Sequence variation at the interface of an antibody Fv with a DUF4031 protein

The starting design was an antibody Fv modelled against a largely helical, alanine-rich surface of a DUF4031 domain-containing protein from Burkholderiaceae. All structures and binding changes described here were predicted computationally rather than observed.

Target sequence: MTVYVDDMYRYQVGRLGRMKMSHLIADTTDELLAMVRAIGVNPKWIQHAGTGDEHFDIALSKRAAAIAAGAVPVTYRQCGAMNKRRKVTGSLGSPNDAIEWLENFVAGRRKSRAPASITPVSPNNSS

Starting design: VH: QVQLVQSGAEVKKPGASVKVSCKAFGYTFLLYLIHWVRQAPGQGLEWVGWILMDPGETNYAQKFQGRVTMTRDTSISTAYMELSRLRSDDTAVYYCARLEPRFWNFGIWGQGTMVTVSS VL: DIQMTQSPSSVSASVGDRVTIACRASESVLSFLNWYQQRPGKAPQLLIYAASNLHSGVPSRFSGSGSGTDFTLTINSLQPEDFATYYCQQYWNLPYTFGGGTKLEIK

A model of the two together, with the target as the first chain:
Amino acid sequence: MTVYVDDMYRYQVGRLGRMKMSHLIADTTDELLAMVRAIGVNPKWIQHAGTGDEHFDIALSKRAAAIAAGAVPVTYRQCGAMNKRRKVTGSLGSPNDAIEWLENFVAGRRKSRAPASITPVSPNNSS
Amino acid sequence: QVQLVQSGAEVKKPGASVKVSCKAFGYTFLLYLIHWVRQAPGQGLEWVGWILMDPGETNYAQKFQGRVTMTRDTSISTAYMELSRLRSDDTAVYYCARLEPRFWNFGIWGQGTMVTVSS
Amino acid sequence: DIQMTQSPSSVSASVGDRVTIACRASESVLSFLNWYQQRPGKAPQLLIYAASNLHSGVPSRFSGSGSGTDFTLTINSLQPEDFATYYCQQYWNLPYTFGGGTKLEIK
Repeated sequence: MTVYVDDMYRYQVGRLGRMKMSHLIADTTDELLAMVRAIGVNPKWIQHAGTGDEHFDIALSKRAAAIAAGAVPVTYRQCGAMNKRRKVTGSLGSPNDAIEWLENFVAGRRKSRAPASITPVSPNNSS
Repeated sequence: QVQLVQSGAEVKKPGASVKVSCKAFGYTFLLYLIHWVRQAPGQGLEWVGWILMDPGETNYAQKFQGRVTMTRDTSISTAYMELSRLRSDDTAVYYCARLEPRFWNFGIWGQGTMVTVSS
Repeated sequence: DIQMTQSPSSVSASVGDRVTIACRASESVLSFLNWYQQRPGKAPQLLIYAASNLHSGVPSRFSGSGSGTDFTLTINSLQPEDFATYYCQQYWNLPYTFGGGTKLEIK
């Protein structure tokens, strides 16, 4: 059971006026809602509830509170990979292998499109 | 070992303020929330609020909003709770407790500070 | 605020008895519920977290069950050291709230 917060605040996409925002995601909706209540974020601001894109956008001070309350910091790239893994497999999984999982997933789709002969060449063993 | 040590008992008159301290030992003070919980004599437990050690953000129960102030001094690993405009029904033992991040429980409590408000 | 109601308010039992303590929330708290033991003159101590998980060092005679609005703490073989007051606590929503307590008296 784990809640994660990314470092989107470091990038231009994470700016909302003067506020620096990050993604908050969790293994389950219940864990996500319990965290935002604990840190004083209104649960009504949930984005994409019940989907693989479910998250909150939280300001920098709320990010600090979330980490103190046990949210695991992850990178923006890890968060994106974990969300993609949840869309495909139903689970966020571990941040430690999320980027590798995504790279393998993409590479596997490319290989499945390559033409290939699946008919074995019999050895001249007519042998 | 991990512990929270609170300041001694206080006797106050109605209308005064009290400031209770909670000194942390044996862990990295900045990494954990401190919550405050009180218990009137012979009564149950009542949550007062929490303080984040860095940068010092607080969240108070609505009942105490406007009368409670939580602060900390990170150089001496100490959290504080101040309650103003004291009334006789503020008589209670005041506890600090460390929130455990994984499952959000109070596994570490201070020994409590009795605050008595009487004329 | 989520109201937490405990019953009974007190119970007297003998060593070896099985004791159950009920806790009901005014709205669902899912499994976001803790149980604490408080001995006279002492701070509360955690027994059970997340409704059913035994805290480290707590004897296995203690157990917790339930979800949603109805929760139970059970002591399966009451010992003399179990004389204390027991509190449930929800952490689903702020303010965190506690039950009124159940005082257990050992005969």

Residues are numbered sequentially along each chain; binder residues are marked VH or VL, and unmarked residues belong to the target. VH Leu33, VH Leu52 and VH Leu99 lay over Ala64, Ala65, Ala68 and Ala69, beside a salt bridge from VH Glu57 to Lys62. VH Trp50 and VH Trp104 hydrogen-bonded to the backbones of Ala38 and Ala69, respectively, while the VL loops covered Asp30, Ala34, Arg37 and Ala38. Each design was compared with the best preceding one, termed the parent sequence.

(1) Mutation of VL tryptophan 92 to tyrosine was of interest because it was predicted to impair binding. This CDR-L3 tryptophan had rested on Asp30, Ala34 and Arg37. The variant could not be placed reliably, but a smaller ring may have covered less of the helix. Tryptophan was retained.

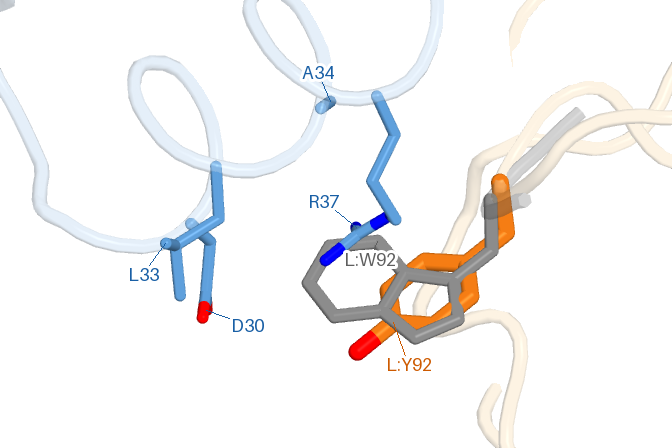
VL tryptophan 92 to tyrosine near Asp30, Leu33, Ala34 and Arg37, with the old side chain gray, the new one orange and target residues blue. Here and below, any dashes link polar atoms that lie close in one sampled model; some don't hold up in repeat predictions, and the text doesn't count them.

(2) For VH leucine 33 to phenylalanine, the prediction was, in short, far better binding. In CDR-H1, leucine had touched Ala68 and Ala69; phenylalanine also reached Ala65, plausibly because small alanine side chains let a flat ring lie close to the helix. Elsewhere, VH Trp104 gained packing on Ala69, while VH Leu52 lost Ala64 and VL Phe32 lost Asp30. The mutation was carried forward.

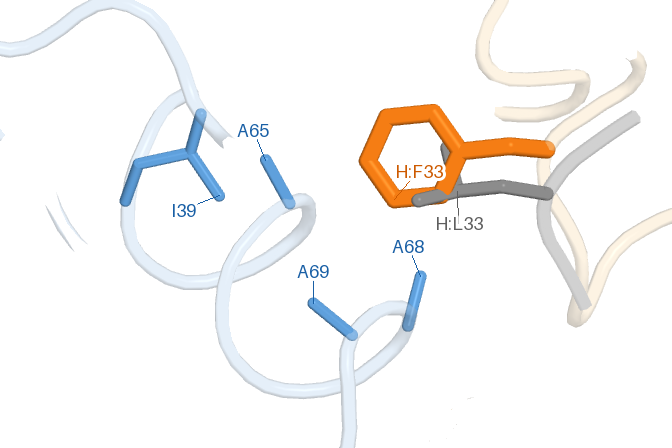
VH leucine 33 to phenylalanine, with Ile39, Ala65, Ala68 and Ala69.

(3) In terms of predicted binding, VL leucine 94 to tryptophan made the design far inferior to the parent sequence. This CDR-L3 leucine had only grazed Arg37 and Ala38, and no dependable pose emerged for its replacement. The site may have lacked room for an indole, and leucine was kept.

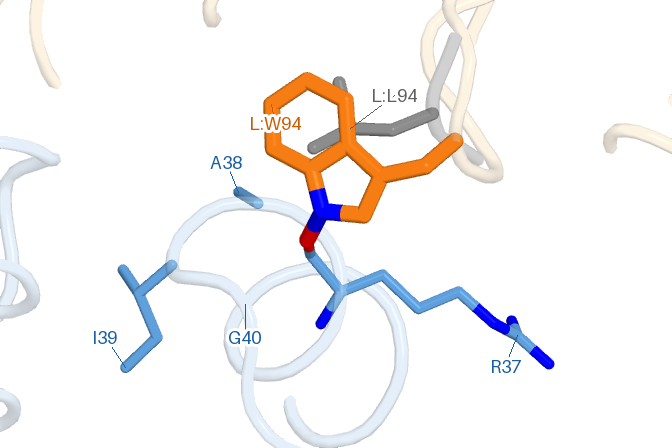
VL leucine 94 to tryptophan, with Arg37, Ala38, Ile39 and Gly40.

(4) VL tyrosine 96 to tryptophan was noted to improve computed affinity. Either residue made only marginal contact with Ala38 from CDR-L3, so direct packing did not explain the gain. However, VL Leu94 now packed against Arg37 and VH Leu52 regained Ala64, suggesting that the larger ring helped seat the surrounding loops. This design became the parent sequence.

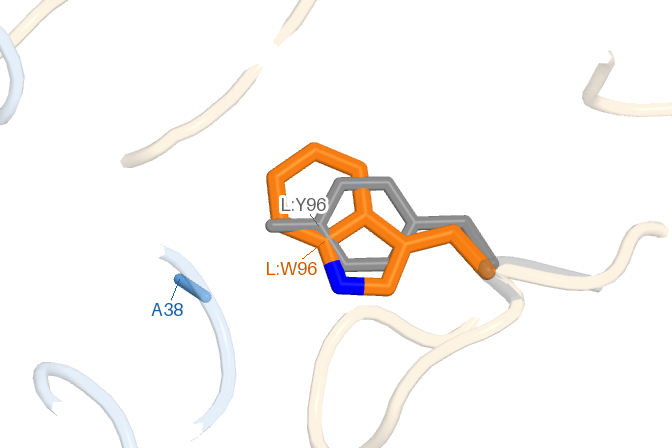
VL tyrosine 96 to tryptophan, with Ala38.

(5) Against the parent sequence, the VH proline 101 to tryptophan design lost heavily on predicted affinity. The proline had skimmed Ala68, Ala69 and Gly70, and the variant had no well-defined placement. Added bulk, or loss of proline's restraint on the CDR-H3 backbone, could have been responsible. Proline remained.

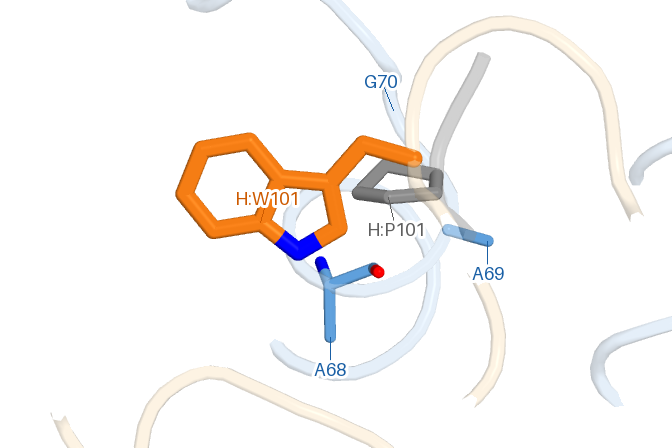
VH proline 101 to tryptophan, with Ala68, Ala69 and Gly70.

(6) When VH tryptophan 104 was mutated to leucine, modelled binding strengthened. The CDR-H3 tryptophan had contacted Met1, Ala34, Met35, Ala38 and Ala69; leucine kept only the Ala69 packing and gave up the hydrogen bond. VH Glu57 also lost packing on Lys62. In exchange, VH Pro101 settled on Ala69, VH Arg102 hydrogen-bonded to the Met1 backbone, and VL Phe32 recovered Asp30. The smaller side chain may have let its neighbours fit better, and it was adopted.

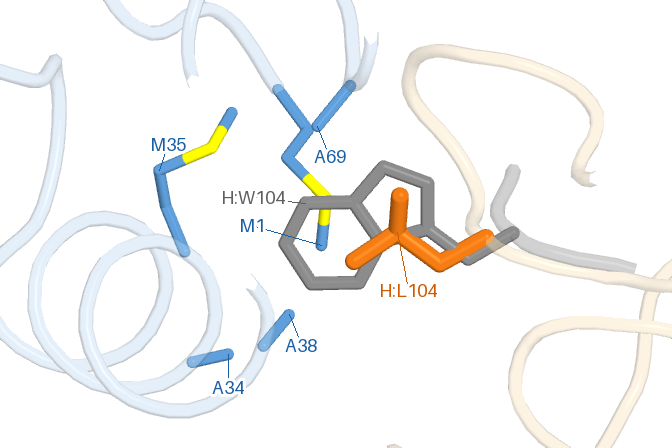
VH tryptophan 104 to leucine, with Met1, Ala34, Met35, Ala38 and Ala69.

(7) The pairing of VH proline 101 to glutamate with VL phenylalanine 32 to alanine merited attention because it greatly impaired predicted binding. The proline had lain against Ala69, and the CDR-L1 phenylalanine against Asp30 and Ala34. No reliable pose was obtained. Lost nonpolar packing was a plausible cause, although the two effects could not be separated. Neither mutation was kept.

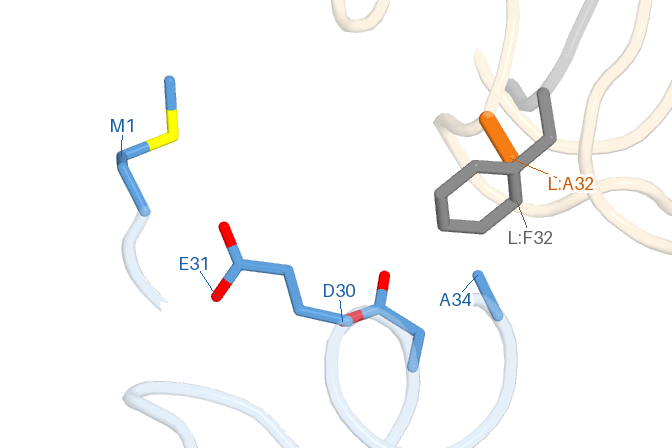
VL phenylalanine 32 to alanine, with Met1, Asp30, Glu31 and Ala34.

(8) Put briefly, VH leucine 52 to glycine gave far worse expected binding. This CDR-H2 leucine had covered Ala64 and Ala65, whereas the variant's position was uncertain. Glycine probably removed that hydrophobic cover and may also have loosened the loop. The parent sequence stood.

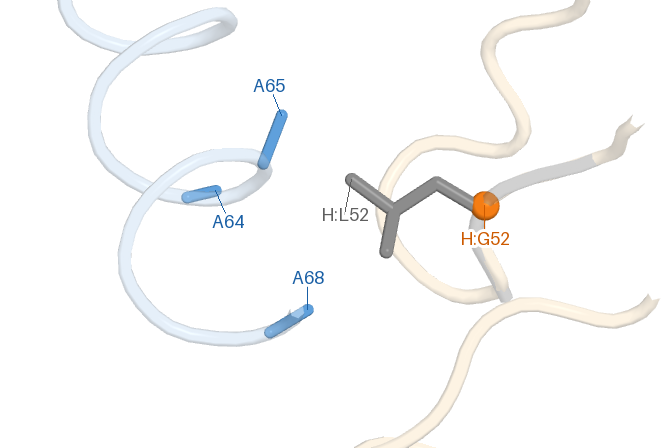
VH leucine 52 to glycine, laid onto the earlier design's pose, with Ala64, Ala65 and Ala68.

(9) With respect to modelled binding, VH arginine 102 to phenylalanine left the design inferior to the parent sequence. The main-chain hydrogen bond between this CDR-H3 residue and Ala69 survived, and the ring met Gly70, but the side-chain hydrogen bond to the Met1 backbone disappeared. The new packing apparently did not compensate, and arginine was retained.

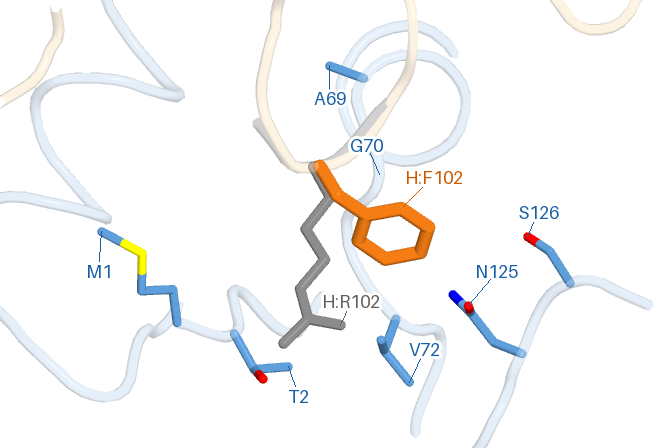
VH arginine 102 to phenylalanine, with target residues including Met1, Ala69 and Gly70.

(10) VH phenylalanine 103 to arginine, together with VL leucine 30 to valine, was noted to raise predicted affinity. Neither residue at VH 103, in CDR-H3, engaged the target steadily, and both at VL 30, in CDR-L1, touched Asp30. VH Leu104 gained Met1, while VH Leu52 lost Ala64, VH Pro101 lost Ala69, and VH Arg102 lost its hydrogen bond to Met1. These contacts did not explain the improvement, nor could either mutation be credited alone. Both were carried forward.

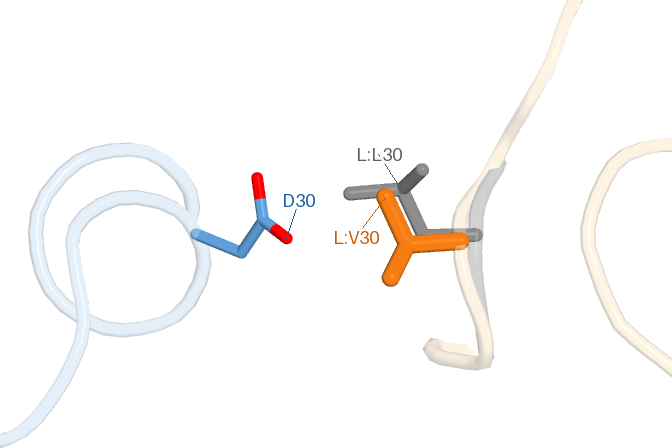
VL leucine 30 to valine, with Asp30.

(11) Compared with the parent sequence, the design combining VL valine 30 to arginine and VL phenylalanine 32 to arginine lost on computed affinity. VL Arg30 added a salt bridge to Asp30, but VL Arg32 kept only Glu31 and Ala34, giving up the ring's contacts with Met1 and Asp30. VH Leu104 also lost Met1, although VH Leu52 regained Ala64. Packing may have mattered more than complementary charge at this acidic patch. The pair was set aside.

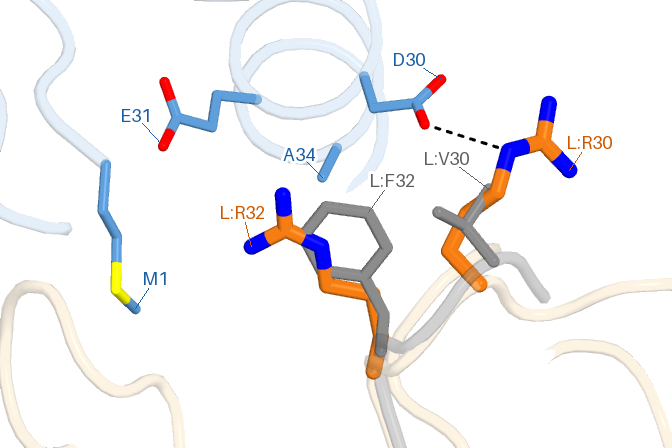
VL valine 30 to arginine and VL phenylalanine 32 to arginine, with Met1, Asp30, Glu31 and Ala34.

(12) When VH phenylalanine 33 was mutated to tyrosine, predicted binding remained essentially unchanged. The ring still lay on Ala65, Ala68 and Ala69, and the hydroxyl added a hydrogen bond to the Ala65 backbone. That bond perhaps only repaid the cost of removing the hydroxyl from water. Phenylalanine stayed.

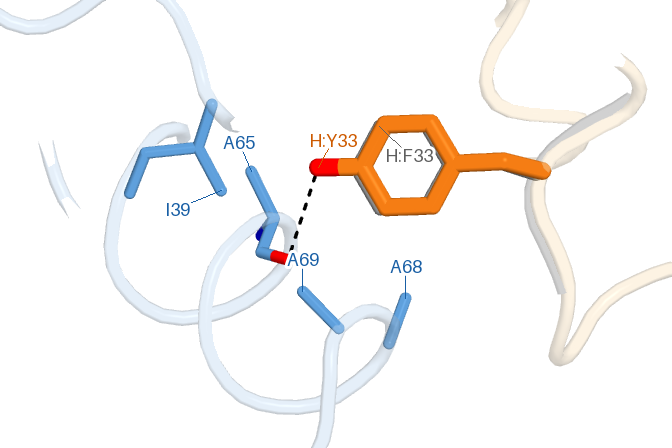
VH phenylalanine 33 to tyrosine, with Ile39, Ala65, Ala68 and Ala69.

(13) VH leucine 104 to isoleucine was of interest because it left modelled binding about the same. Both isomers contacted Met1 and Ala69, suggesting that the site tolerated either branching pattern. A new main-chain hydrogen bond between VH Arg102 and Met1 brought no evident advantage, and leucine was kept.

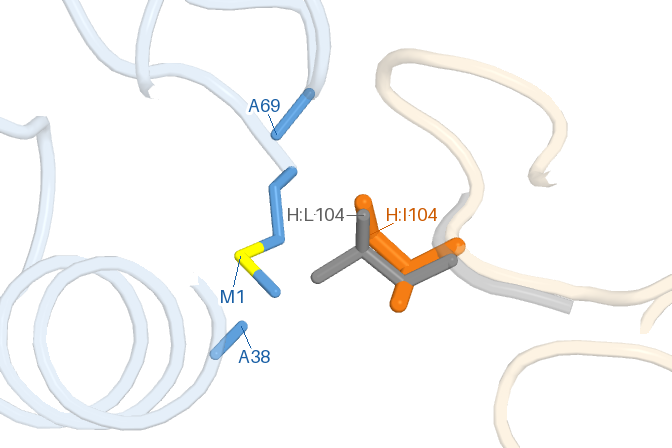
VH leucine 104 to isoleucine, with Met1, Ala38 and Ala69.

(14) For VH leucine 104 to proline with VL phenylalanine 32 to methionine, the prediction was, in brief, far worse binding. Proline made no steady target contact, and methionine held Asp30, Glu31 and Ala34, so both positions lost Met1. VH Leu99 gained packing on Ala69, but VH Arg102 lost its main-chain bond to that residue. Proline may have distorted CDR-H3, though its effect was not isolated. Neither mutation was adopted.

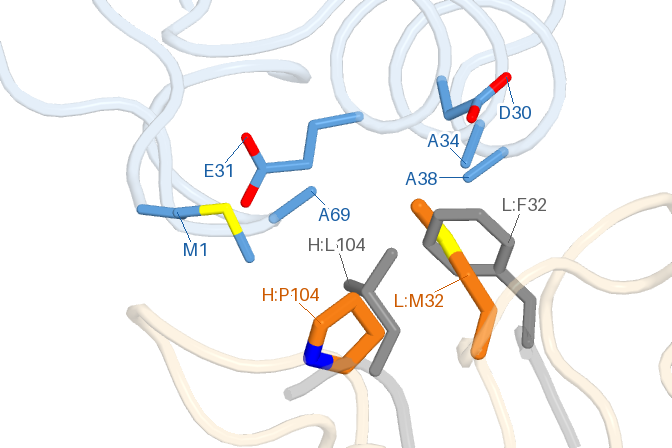
VH leucine 104 to proline and VL phenylalanine 32 to methionine, with Met1, Asp30, Glu31, Ala34, Ala38 and Ala69.

Design 10 was the best overall, with a confidently modelled interface and far better predicted binding than the start. Its mutations had introduced VH Phe33, VH Arg103, VH Leu104, VL Val30 and VL Trp96.

Final design: VH: QVQLVQSGAEVKKPGASVKVSCKAFGYTFLLYFIHWVRQAPGQGLEWVGWILMDPGETNYAQKFQGRVTMTRDTSISTAYMELSRLRSDDTAVYYCARLEPRRLNFGIWGQGTMVTVSS VL: DIQMTQSPSSVSASVGDRVTIACRASESVVSFLNWYQQRPGKAPQLLIYAASNLHSGVPSRFSGSGSGTDFTLTINSLQPEDFATYYCQQYWNLPWTFGGGTKLEIK

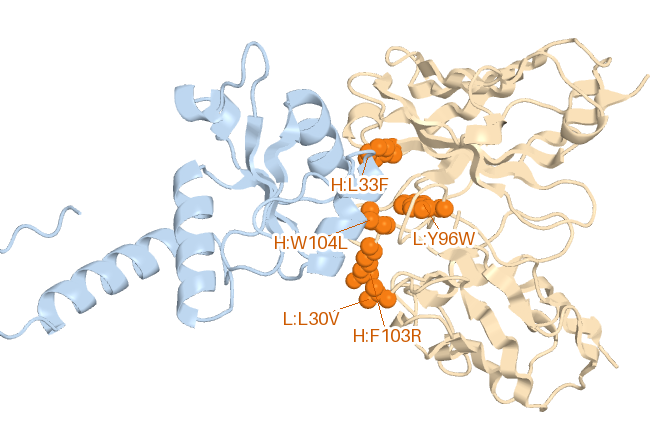
The final complex, with the target pale blue, the binder pale orange and side chains differing from the start as orange spheres.

Overall, the predictions favored close nonpolar cover of the target's helices: phenylalanine or tyrosine at VH 33 and leucine at VH 52 over the alanines from Ala65 to Ala69, and VL Phe32, VL Trp92, VL Leu94 and VL Trp96 along Asp30 to Ala38. Near Met1 and Ala69, they favored proline at VH 101, arginine at VH 102 and a medium-sized aliphatic residue at VH 104. VH Arg103 and VL Val30 were supported only as a pair, while VH Trp50, VH Glu57 and VL Asn93 made contacts but were never varied. The predictions disfavored tryptophan at VL 94 or VH 101, a smaller ring at VL 92, glycine at VH 52 and every paired mutation that replaced VL Phe32, even one that added a salt bridge.